# Shaping a minibinder against an Adelges cooleyi acetyltransferase

An isoleucine on a helix, greasy among largely charged and polar neighbors, marks this site on arylalkylamine N-acetyltransferase 1-like isoform X1 from Adelges cooleyi.

Target sequence: MSNTANDGFSIEAITNKDRQAVIEFLDKYFHRDEPLCNALELLDDIRAKAKSDAINNSLLDNGLACKAVSSDGHLIGVIANSVKCKFDKHGDDAEDDTKFQHITKFLNKIGKETNFFYQYPNVCRALTIDILSVDDKYRGKGVCKSLMDKARELALKNRCSMIYVGCSSYFSAKAAERLGFQCIYTMSYEDYLNDKGQQMFNPPTPHTHFKVYVLPLDND

Starting binder, 65 residues: MSLASLFIEVLKKDDEAKLDKIINAFGDPEFERGVRDLRRRFRAGDDEDEIRSDFEDLTLEALKR

Structure prediction before any mutation:
């Protein structure tokens, strides 16, 4: 059987029937509270919301997304992943002024500065954790750890030799550190400025830095 | 709430102002035609899940343009 019941929750694959519930969960617990989305009030911009929905749907359709479900049947966590290959082509950014495009530009800058395939030249495939969100009421119960353990399992199953995660929040960064991830890049939000010299993202305390963490896999 | 779920709520409430806001956010004549066709289908009693799926497809196509 695929599920391990522990501390009153299980980790299950996300299927098409879960899609709307997961989107609503992400609106409530990821986009509202996610430092980049929160700072730009992303949910108030219709085009930005449309782009965010399209990306979330794509991540939910690739067979790499999982949910955490409480013993009562409640959706209490989501992890969504993608596989990045060294020779994948980068998509072009459409030039528009949506709030979502500002997040995309920021993440692209982080990717270029991290340049992780250059730093790890023997890595050809990595699993990227793109979304990791847990219901506030279930913090401290190992839900985040269990979701990340499932991501490790999926990475090995997909022949990835590394996991990559961008942590926009203090809490996700601390979770990655506890699980043995190594920080390879740090960017202070106060150092990322718009064209007028103003801070682009000003998320609430305690979120001050975007950090990139990696975990090597297949340790002989 | 997803934008598609918002769209369904707008159709159920027959909220023309919000419908126009959604349409105008894209500025795309093909998107507008598609959205108005979906409203006609909703009023005709077509399946909500099909309308939701078709709206998602319309937004994807509009974003590519």
């Amino acid at each position: 059987m695929s599920n391990t019941a522990n501390d009153g929750f299980s980790i299950e694959a996300i299927t098409n029937k879960d899609r709307q519930a997961v989107i609503e969960f992400l609106d409530k617990y990821f986009h509202r509270d996610e430092p980049l989305c929160n700072a730009l009030e992303l949910l108030d911009d219709i085009r930005a919301k449309a782009k965010s929905d399209a990306i979330n749907n794509s991540l939910l359709d690739n067979g790499l997304a999982c949910k955490a479900v409480s013993s009562d049947g409640h959706l209490i966590g989501v992890i969504a992943n993608s596989v990045k290959c060294k020779f994948d082509k980068h998509g072009d950014d459409a030039e528009d002024d949506t709030k979502f495009q500002h997040i995309t530009k920021f993440l692209n800058k982080i990717g270029k500065e991290t340049n992780f395939f250059y730093q790890y030249p023997n890595v050809c495939r990595a699993l990227t954790i793109d979304i990791l969100s847990v219901d506030d009421k279930y913090r401290g119960k190992g839900v985040c750890k269990s979701l990340m353990d499932k991501a490790r399992e999926l990475a090995l199953k997909n022949r990835c030799s590394m996991i990559y995660v961008g942590c926009s929040s203090y809490f996700s960064a601390k979770a990655a550190e506890r699980l043995g991830f190594q920080c390879i890049y740090t960017m202070s939000y106060e150092d990322y400025l718009n064209d007028k010299g103003q801070q682009m993202f000003n998320p609430p305390t305690p979120h001050t830095h975007f950090k990139v963490y990696v975990l090597p896999l297949d340790n002989d | 709430m997803s934008l598609a779920s918002l769209f369904i709520e707008v159709l159920k409430k027959d909220d023309e102002a919000k419908l126009d806001k959604i349409i105008n956010a894209f500025g795309d004549p093909e998107f507008e035609r598609g959205v108005r066709d979906l409203r006609r289908r909703f009023r005709a009693g077509d399946d909500e899940d099909e309308i939701r799926s078709d709206f998602e497809d319309l937004t994807l196509e509009a974003l590519k343009r």

All structures and outcomes here are computed predictions, not measurements, and real binding may differ.

At the start, binder Leu3, Lys21 and Ala25 surround that isoleucine, target Ile46. Binder Phe26, Leu60 and Leu63 cover target Ala50 and Ala54, while the binder's first few residues hydrogen-bond to target Gln20, Asp27, Lys49 and Asp53. Every substitution is made in the binder, on the best design so far, called the baseline.

## 1. Phe26Tyr + Leu60Met

Does the Phe26Tyr + Leu60Met design bind less well than the baseline? Yes, it is predicted to bind far less well.

In the baseline, Phe26 rests on target Ala50 and Leu60 on target Ala54. The new design cannot be placed reliably on the target. An added hydroxyl or a longer, more flexible chain may fit these small nonpolar residues poorly.

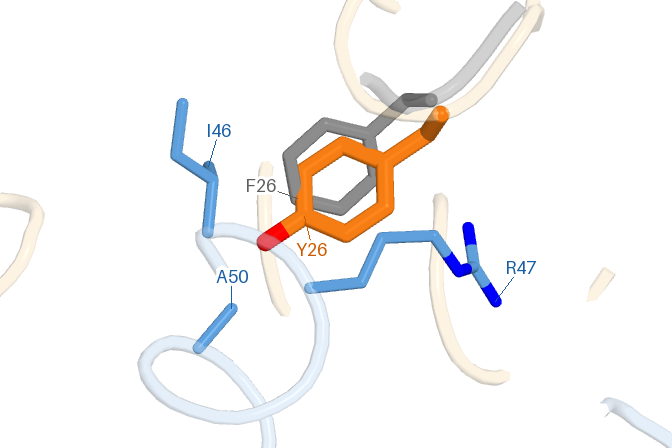
Phe26Tyr is laid onto the baseline pose, with the old side chain gray, the new one orange, and target Ile46, Arg47 and Ala50 blue. Here and below, any dashes link polar atoms that lie close in one sampled model; the discussion ignores those that don't recur across predictions.

## 2. Ser2Lys + Leu63Trp

Does Ser2Lys + Leu63Trp hold onto the target as well as before? No, its modelled hold is much weaker.

Binder Ser2 ordinarily hydrogen-bonds to target Gln20 and Asp27, and binder Leu63 lies against target Ala50 and Lys51. With both replaced, no dependable pose emerges. Lysine may miss serine's short-range bonding, or tryptophan may be too bulky for the leucine's place.

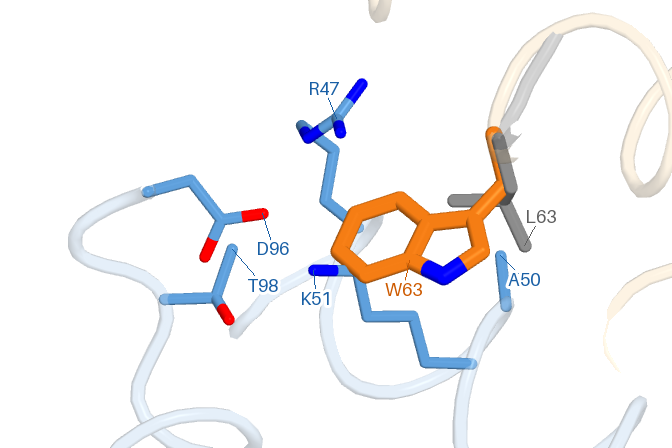
Leu63Trp is overlaid on the baseline pose near target Arg47, Ala50 and Lys51.

## 3. Ser2Glu + Phe26Leu

Would Ser2Glu + Phe26Leu strengthen the binder's grip? No, the predicted grip weakens sharply.

Glutamate puts a negative charge where serine bonds to target Asp27, and leucine removes the ring covering target Ala50. Repulsion and lost packing are both plausible, but the binder's position becomes too uncertain to check either.

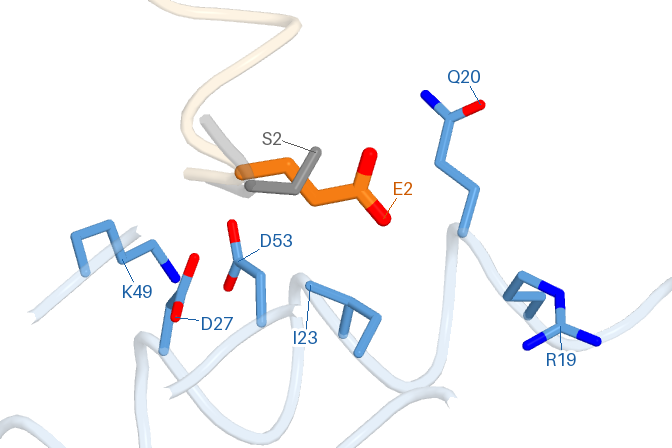
Ser2Glu appears with target Gln20, Ile23, Asp27 and Asp53.

## 4. Ala25Gln

Would Ala25Gln bind any differently from the baseline? Yes, it is expected to bind more weakly.

Ala25, on binder helix 2, sets its methyl group against target Ile46. The glutamine design has no clear placement. Since this substitution comes alone, it suggests that a long polar side chain suits this close nonpolar contact poorly.

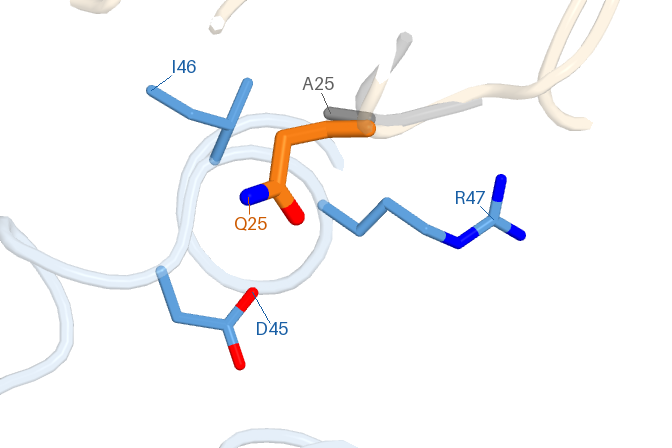
Ala25Gln is shown beside target Asp45, Ile46 and Arg47.

## 5. Ser2Tyr + Leu60Ile

Does Ser2Tyr + Leu60Ile bind less well than the baseline? No, predicted binding is about the same.

Tyrosine trades serine's hydrogen bonds for packing on target Ile23 and Asp53, while isoleucine only grazes target Ala54. Binder Lys21 and Phe26 also gain contact with target Leu43 and Arg47, respectively. Gains and losses may cancel, and the starting design remains the baseline.

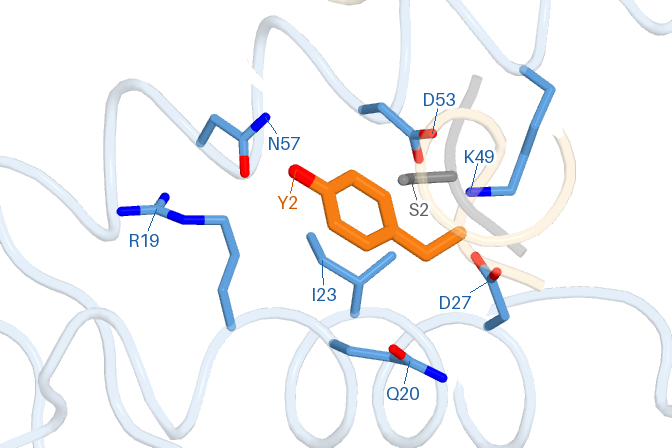
Ser2Tyr is drawn with target Gln20, Ile23, Asp27 and Asp53.

## 6. Met1Ala + Leu63Gln

Does Met1Ala + Leu63Gln still hold on as well? No, it is computed to hold on far less well.

Binder Met1 bonds to target Asp27 and Lys49 through its backbone, which alanine could also do. Glutamine, however, makes the contact with target Ala50 and Lys51 polar. That may be the costlier change, although the design yields no trustworthy pose and the two effects cannot be separated.

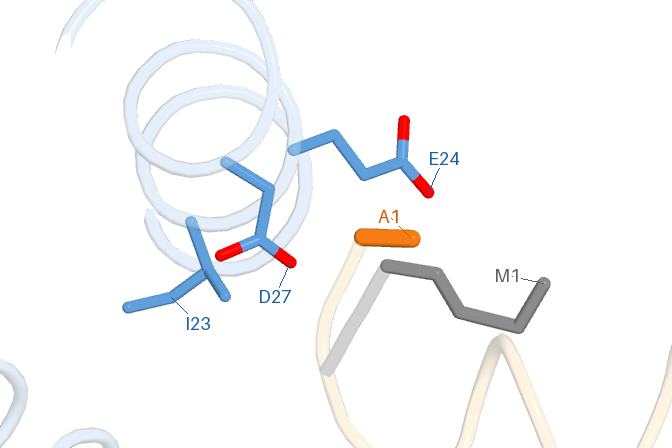
Met1Ala appears near target Ile23, Glu24 and Asp27.

## 7. Ala4Ser + Asp49Asn

Would Ala4Ser + Asp49Asn strengthen the grip? Yes, it strengthens predicted binding and becomes the baseline.

Binder Asp49 has no stable partner, whereas Asn49 hydrogen-bonds to target Gln20 and leans against it. Binder position 4 stays at the fringe, near target Asp53. Elsewhere, binder Ser5 gains a hydrogen bond to target Asp27 as binder Met1 loses its own. The neutral amide plausibly suits a surface that includes target Glu24, though neither substitution is tested alone.

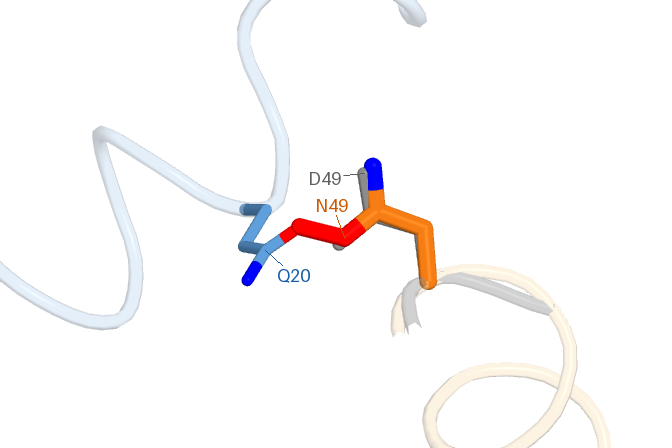
Asp49Asn is shown with target Gln20, the old binder laid onto the new pose.

## 8. Glu56Phe

Would Glu56Phe change how the binder binds? Yes, it binds more strongly in the model, and the substitution is carried forward.

Glu56, on binder helix 4, forms a salt bridge with target Arg19. Phenylalanine gives that up and lies across target Asp53, Ala54 and Asn57. Exposed salt bridges compete with water and often contribute little, so covering this surface with a ring is probably worth more.

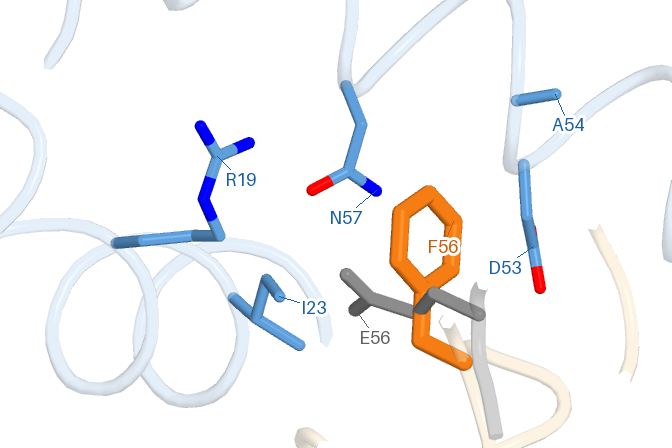
Glu56Phe is drawn among target Arg19, Asp53, Ala54 and Asn57.

## 9. Ser2Ala + Leu3Tyr

Does Ser2Ala + Leu3Tyr bind less well than the baseline? Yes, far less well, according to the prediction.

Baseline Ser2 now hydrogen-bonds to target Asp27, and binder Leu3 nestles among target Ile46, Lys49 and Ala50. Alanine removes the hydroxyl, and tyrosine may overfill the leucine's niche. No convincing complex results to show which matters more.

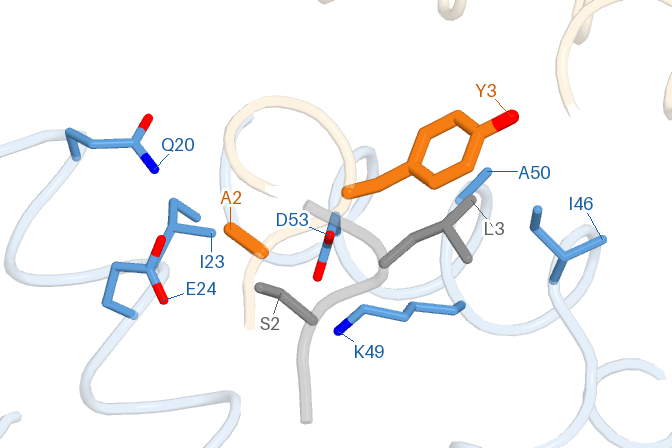
Ser2Ala + Leu3Tyr appears with target Ile46, Lys49, Ala50 and Asp53.

## 10. Lys21Trp + Leu63Arg

Does Lys21Trp + Leu63Arg hold the target as well as before? No, the expected hold is much poorer.

Baseline Lys21 touches target Leu43, and binder Leu63 sits against target Arg47, Ala50 and Lys51. The new pose is unresolved. Arginine could be repelled by those positive neighbors, and the rigid tryptophan may add crowding.

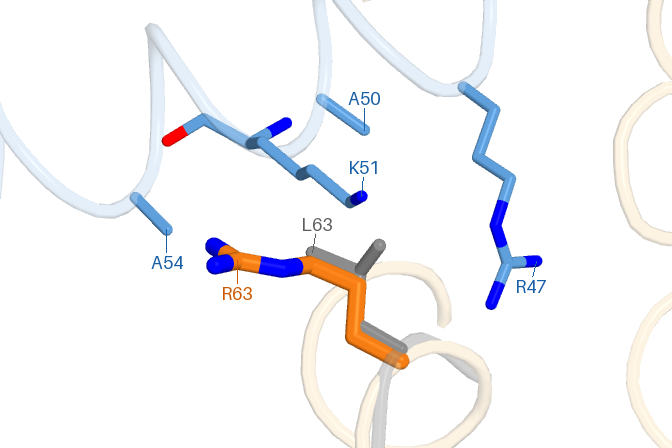
Leu63Arg is overlaid on the baseline pose beside target Arg47, Ala50 and Lys51.

## 11. Leu3Arg + Ser4Ile

Would Leu3Arg + Ser4Ile tighten the grip? No, it greatly loosens the modelled grip.

Arginine brings a charge to the leucine's seat among target Ile46, Lys49 and Ala50. Isoleucine adds bulk where serine just brushes target Asp53. The binder finds no settled position, perhaps because burying a positive charge beside a lysine is costly.

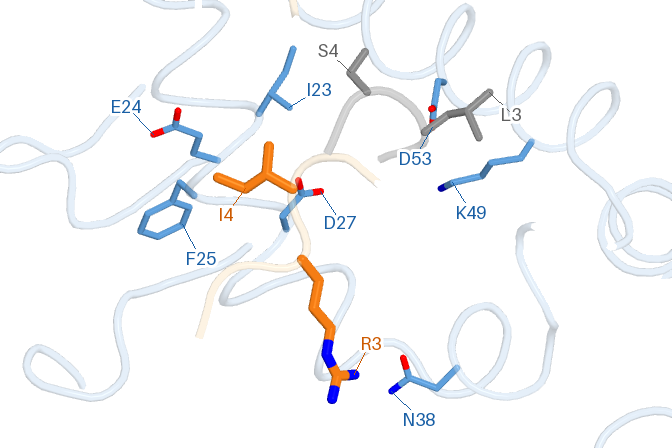
Leu3Arg + Ser4Ile is laid onto the baseline pose near target Ile23, Asp27, Lys49 and Asp53.

## 12. Arg39Ile + Ser53Trp

Would Arg39Ile + Ser53Trp bind any differently? Yes, it is predicted to bind more strongly, and both substitutions join the baseline.

Binder Ser53 hardly reaches target Gln20. Tryptophan hydrogen-bonds to that residue and spreads over it and target Ile23 and Glu24. Binder Arg52 also gains a salt bridge to target Asp27, while binder Ser5 loses its bond there. Binder position 39 makes no lasting target contact either way, so the broad indole ring is the likelier contributor, though this pair cannot prove it.

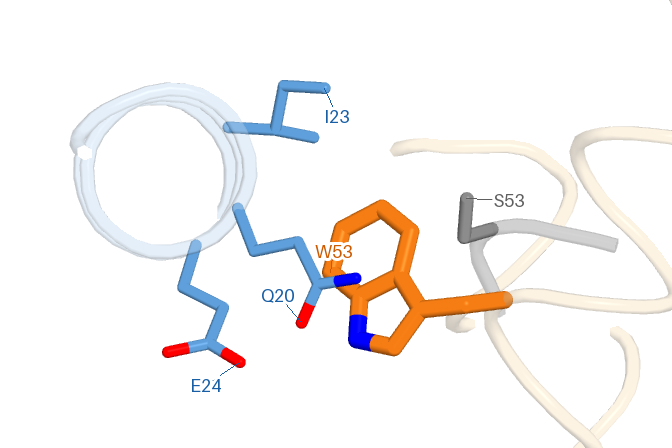
Ser53Trp is shown against target Gln20, Ile23 and Glu24.

## 13. Trp53Gln + Leu63Asn

Does Trp53Gln + Leu63Asn bind less well than the baseline? Yes, computed binding falls steeply.

Glutamine loses the tryptophan's contacts with target Gln20, Ile23 and Glu24, and merely skims target Arg19. Asparagine keeps the leucine's contact with target Lys51 but leaves Ala50. Both smaller, polar side chains appear to give up useful nonpolar packing.

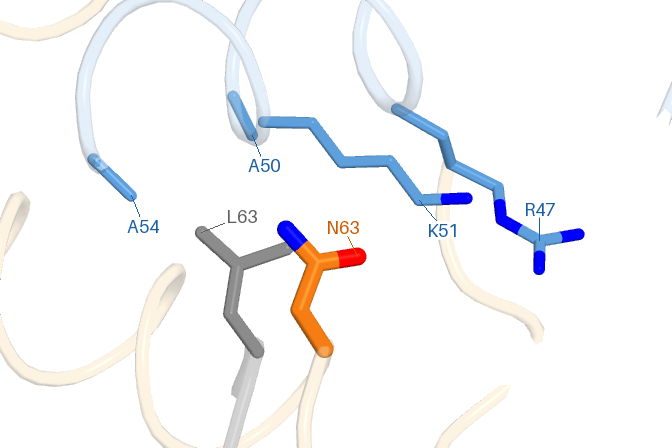
Leu63Asn appears beside target Arg47, Ala50, Lys51 and Ala54.

## 14. Trp53Ser + Phe56Glu

Does Trp53Ser + Phe56Glu still hold on as well? No, its predicted hold is far weaker.

Both positions return to their starting residues, removing the ring over target Gln20, Ile23 and Glu24 and the ring on target Asn57. The resulting placement is unreliable. The loss agrees with designs 8 and 12, suggesting that these aromatic residues support the interface.

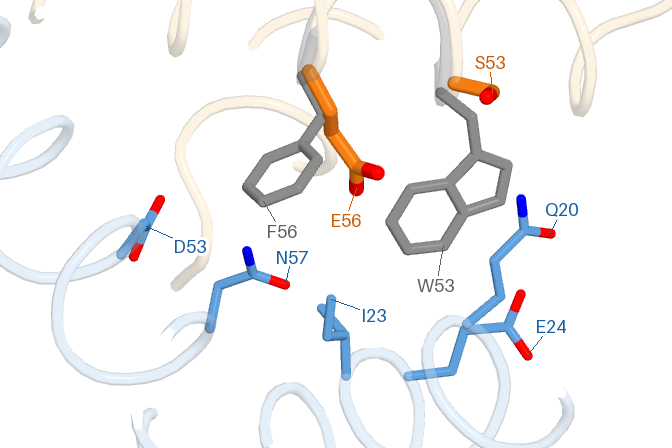
Trp53Ser + Phe56Glu is overlaid on the baseline pose with target Gln20, Ile23, Glu24 and Asn57.

## 15. Lys21Tyr + Asn49Glu

Would Lys21Tyr + Asn49Glu strengthen the grip? No, it is expected to weaken it greatly.

Where lysine now only brushes target Leu43 and Ile46, tyrosine packs against both and hydrogen-bonds to the Leu43 backbone. Glutamate, however, replaces asparagine's light contact with a negative charge close to target Glu24. That repulsion may outweigh the added packing, a reading consistent with design 7, which removes an acid from the same position.

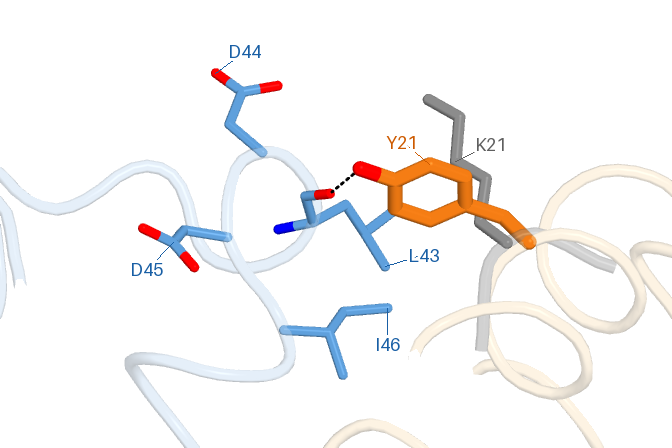
Lys21Tyr is drawn with target Leu43, Asp44, Asp45 and Ile46.

## 16. Leu60Ile

Would Leu60Ile alone make any difference? Yes, modelled binding is weaker.

Both isomers contact target Ala54, and binder Ser5 and Arg52 even gain polar interactions, so the contacts do not explain the loss. Isoleucine branches nearer the backbone and may suit this helix less well. In design 5, the accompanying tyrosine could have masked such a cost.

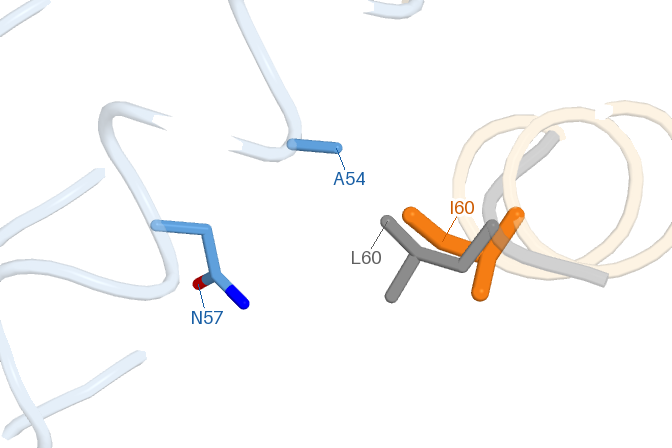
Leu60Ile is shown near target Ala54 and Asn57.

## 17. Ser5His + Val10Trp

Does Ser5His + Val10Trp bind less well than the baseline? No, it is predicted to bind better, and both substitutions are kept.

Histidine rests on target Asp27, which serine scarcely touches. Tryptophan reaches target Ile46 from a position where valine has no regular contact. Binder Lys18 gains a salt bridge to target Asp44, and binder Met1 a backbone bond to target Glu41, while some packing on target Leu42 and Leu43 disappears. The larger side chains seem to bridge gaps, though their separate shares are unknown.

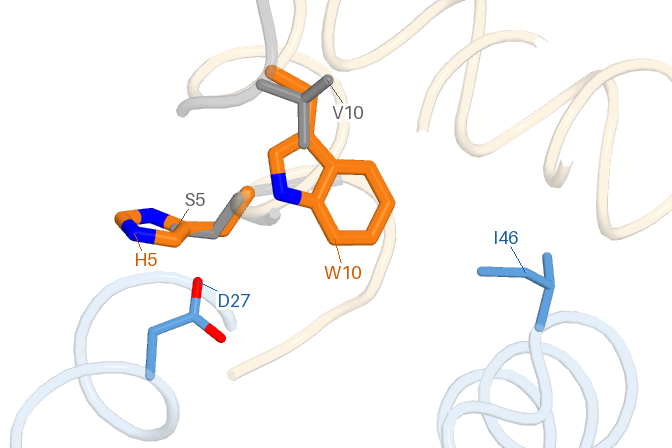
Ser5His + Val10Trp appears with target Asp27 and Ile46.

## 18. Trp53Ser + Phe56Met

Does Trp53Ser + Phe56Met hold on as well as before? No, the computed hold is much weaker.

Serine keeps only a faint touch on target Gln20 from the tryptophan's broad footprint. Baseline Phe56 spans target Arg19, Ile23 and Asn57, but methionine retains only Ile23. Binder Met1 and Ser2 lose contacts too. A flexible nonpolar chain apparently cannot make up for removing both rings.

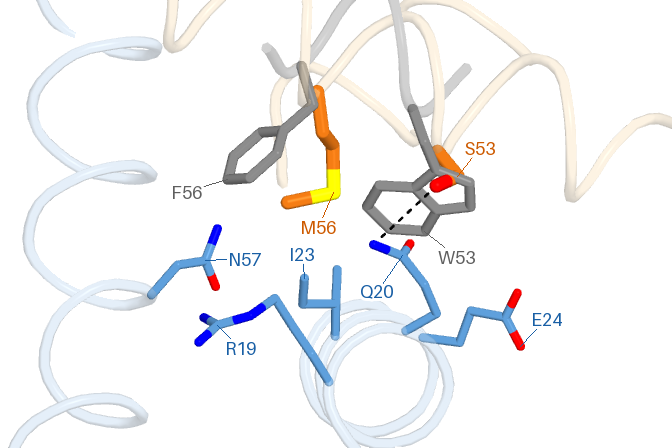
Trp53Ser + Phe56Met is shown with target Arg19, Gln20, Ile23, Glu24 and Asn57.

## The final design and what the target wants

The best overall is design 17, predicted to bind far better than the start, with a confidently modelled interface. It carries Ala4Ser + Ser5His + Val10Trp + Arg39Ile + Asp49Asn + Ser53Trp + Glu56Phe.

Final sequence: MSLSHLFIEWLKKDDEAKLDKIINAFGDPEFERGVRDLIRRFRAGDDENEIRWDFFDLTLEALKR

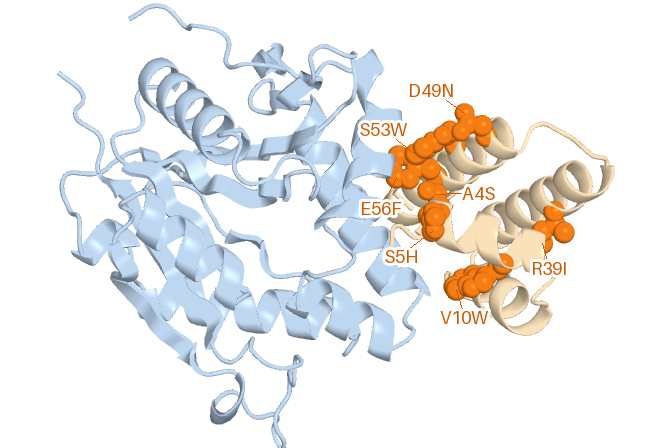
The final complex shows the target in pale blue and the binder in pale orange, with side chains that differ from the start as orange spheres.

The predictions favor broad aromatic side chains on binder helix 4: tryptophan at 53 over target Gln20, Ile23 and Glu24, and phenylalanine at 56 against target Arg19, Ile23 and Asn57. Of the retained substitutions, only Glu56Phe is tested alone.

Along the target helix running through Ile46, Ala50 and Ala54, they favor closely fitted nonpolar residues: binder Leu3, Trp10, Ile22, a small Ala25, Phe26, Leu60 and Leu63. Around this patch, the best model meets target Asp27 with binder Ser2, His5 and Arg52, and target Asp44 with binder Lys18 and Lys21.

On the binder, the predictions disfavor glutamine at 25 and isoleucine at 60. With less certainty, because the substitutions come in pairs, they also argue against an acid at 49, bulky or charged replacements for Leu3, polar or oversized replacements for Leu63, and removing the rings at 53 and 56.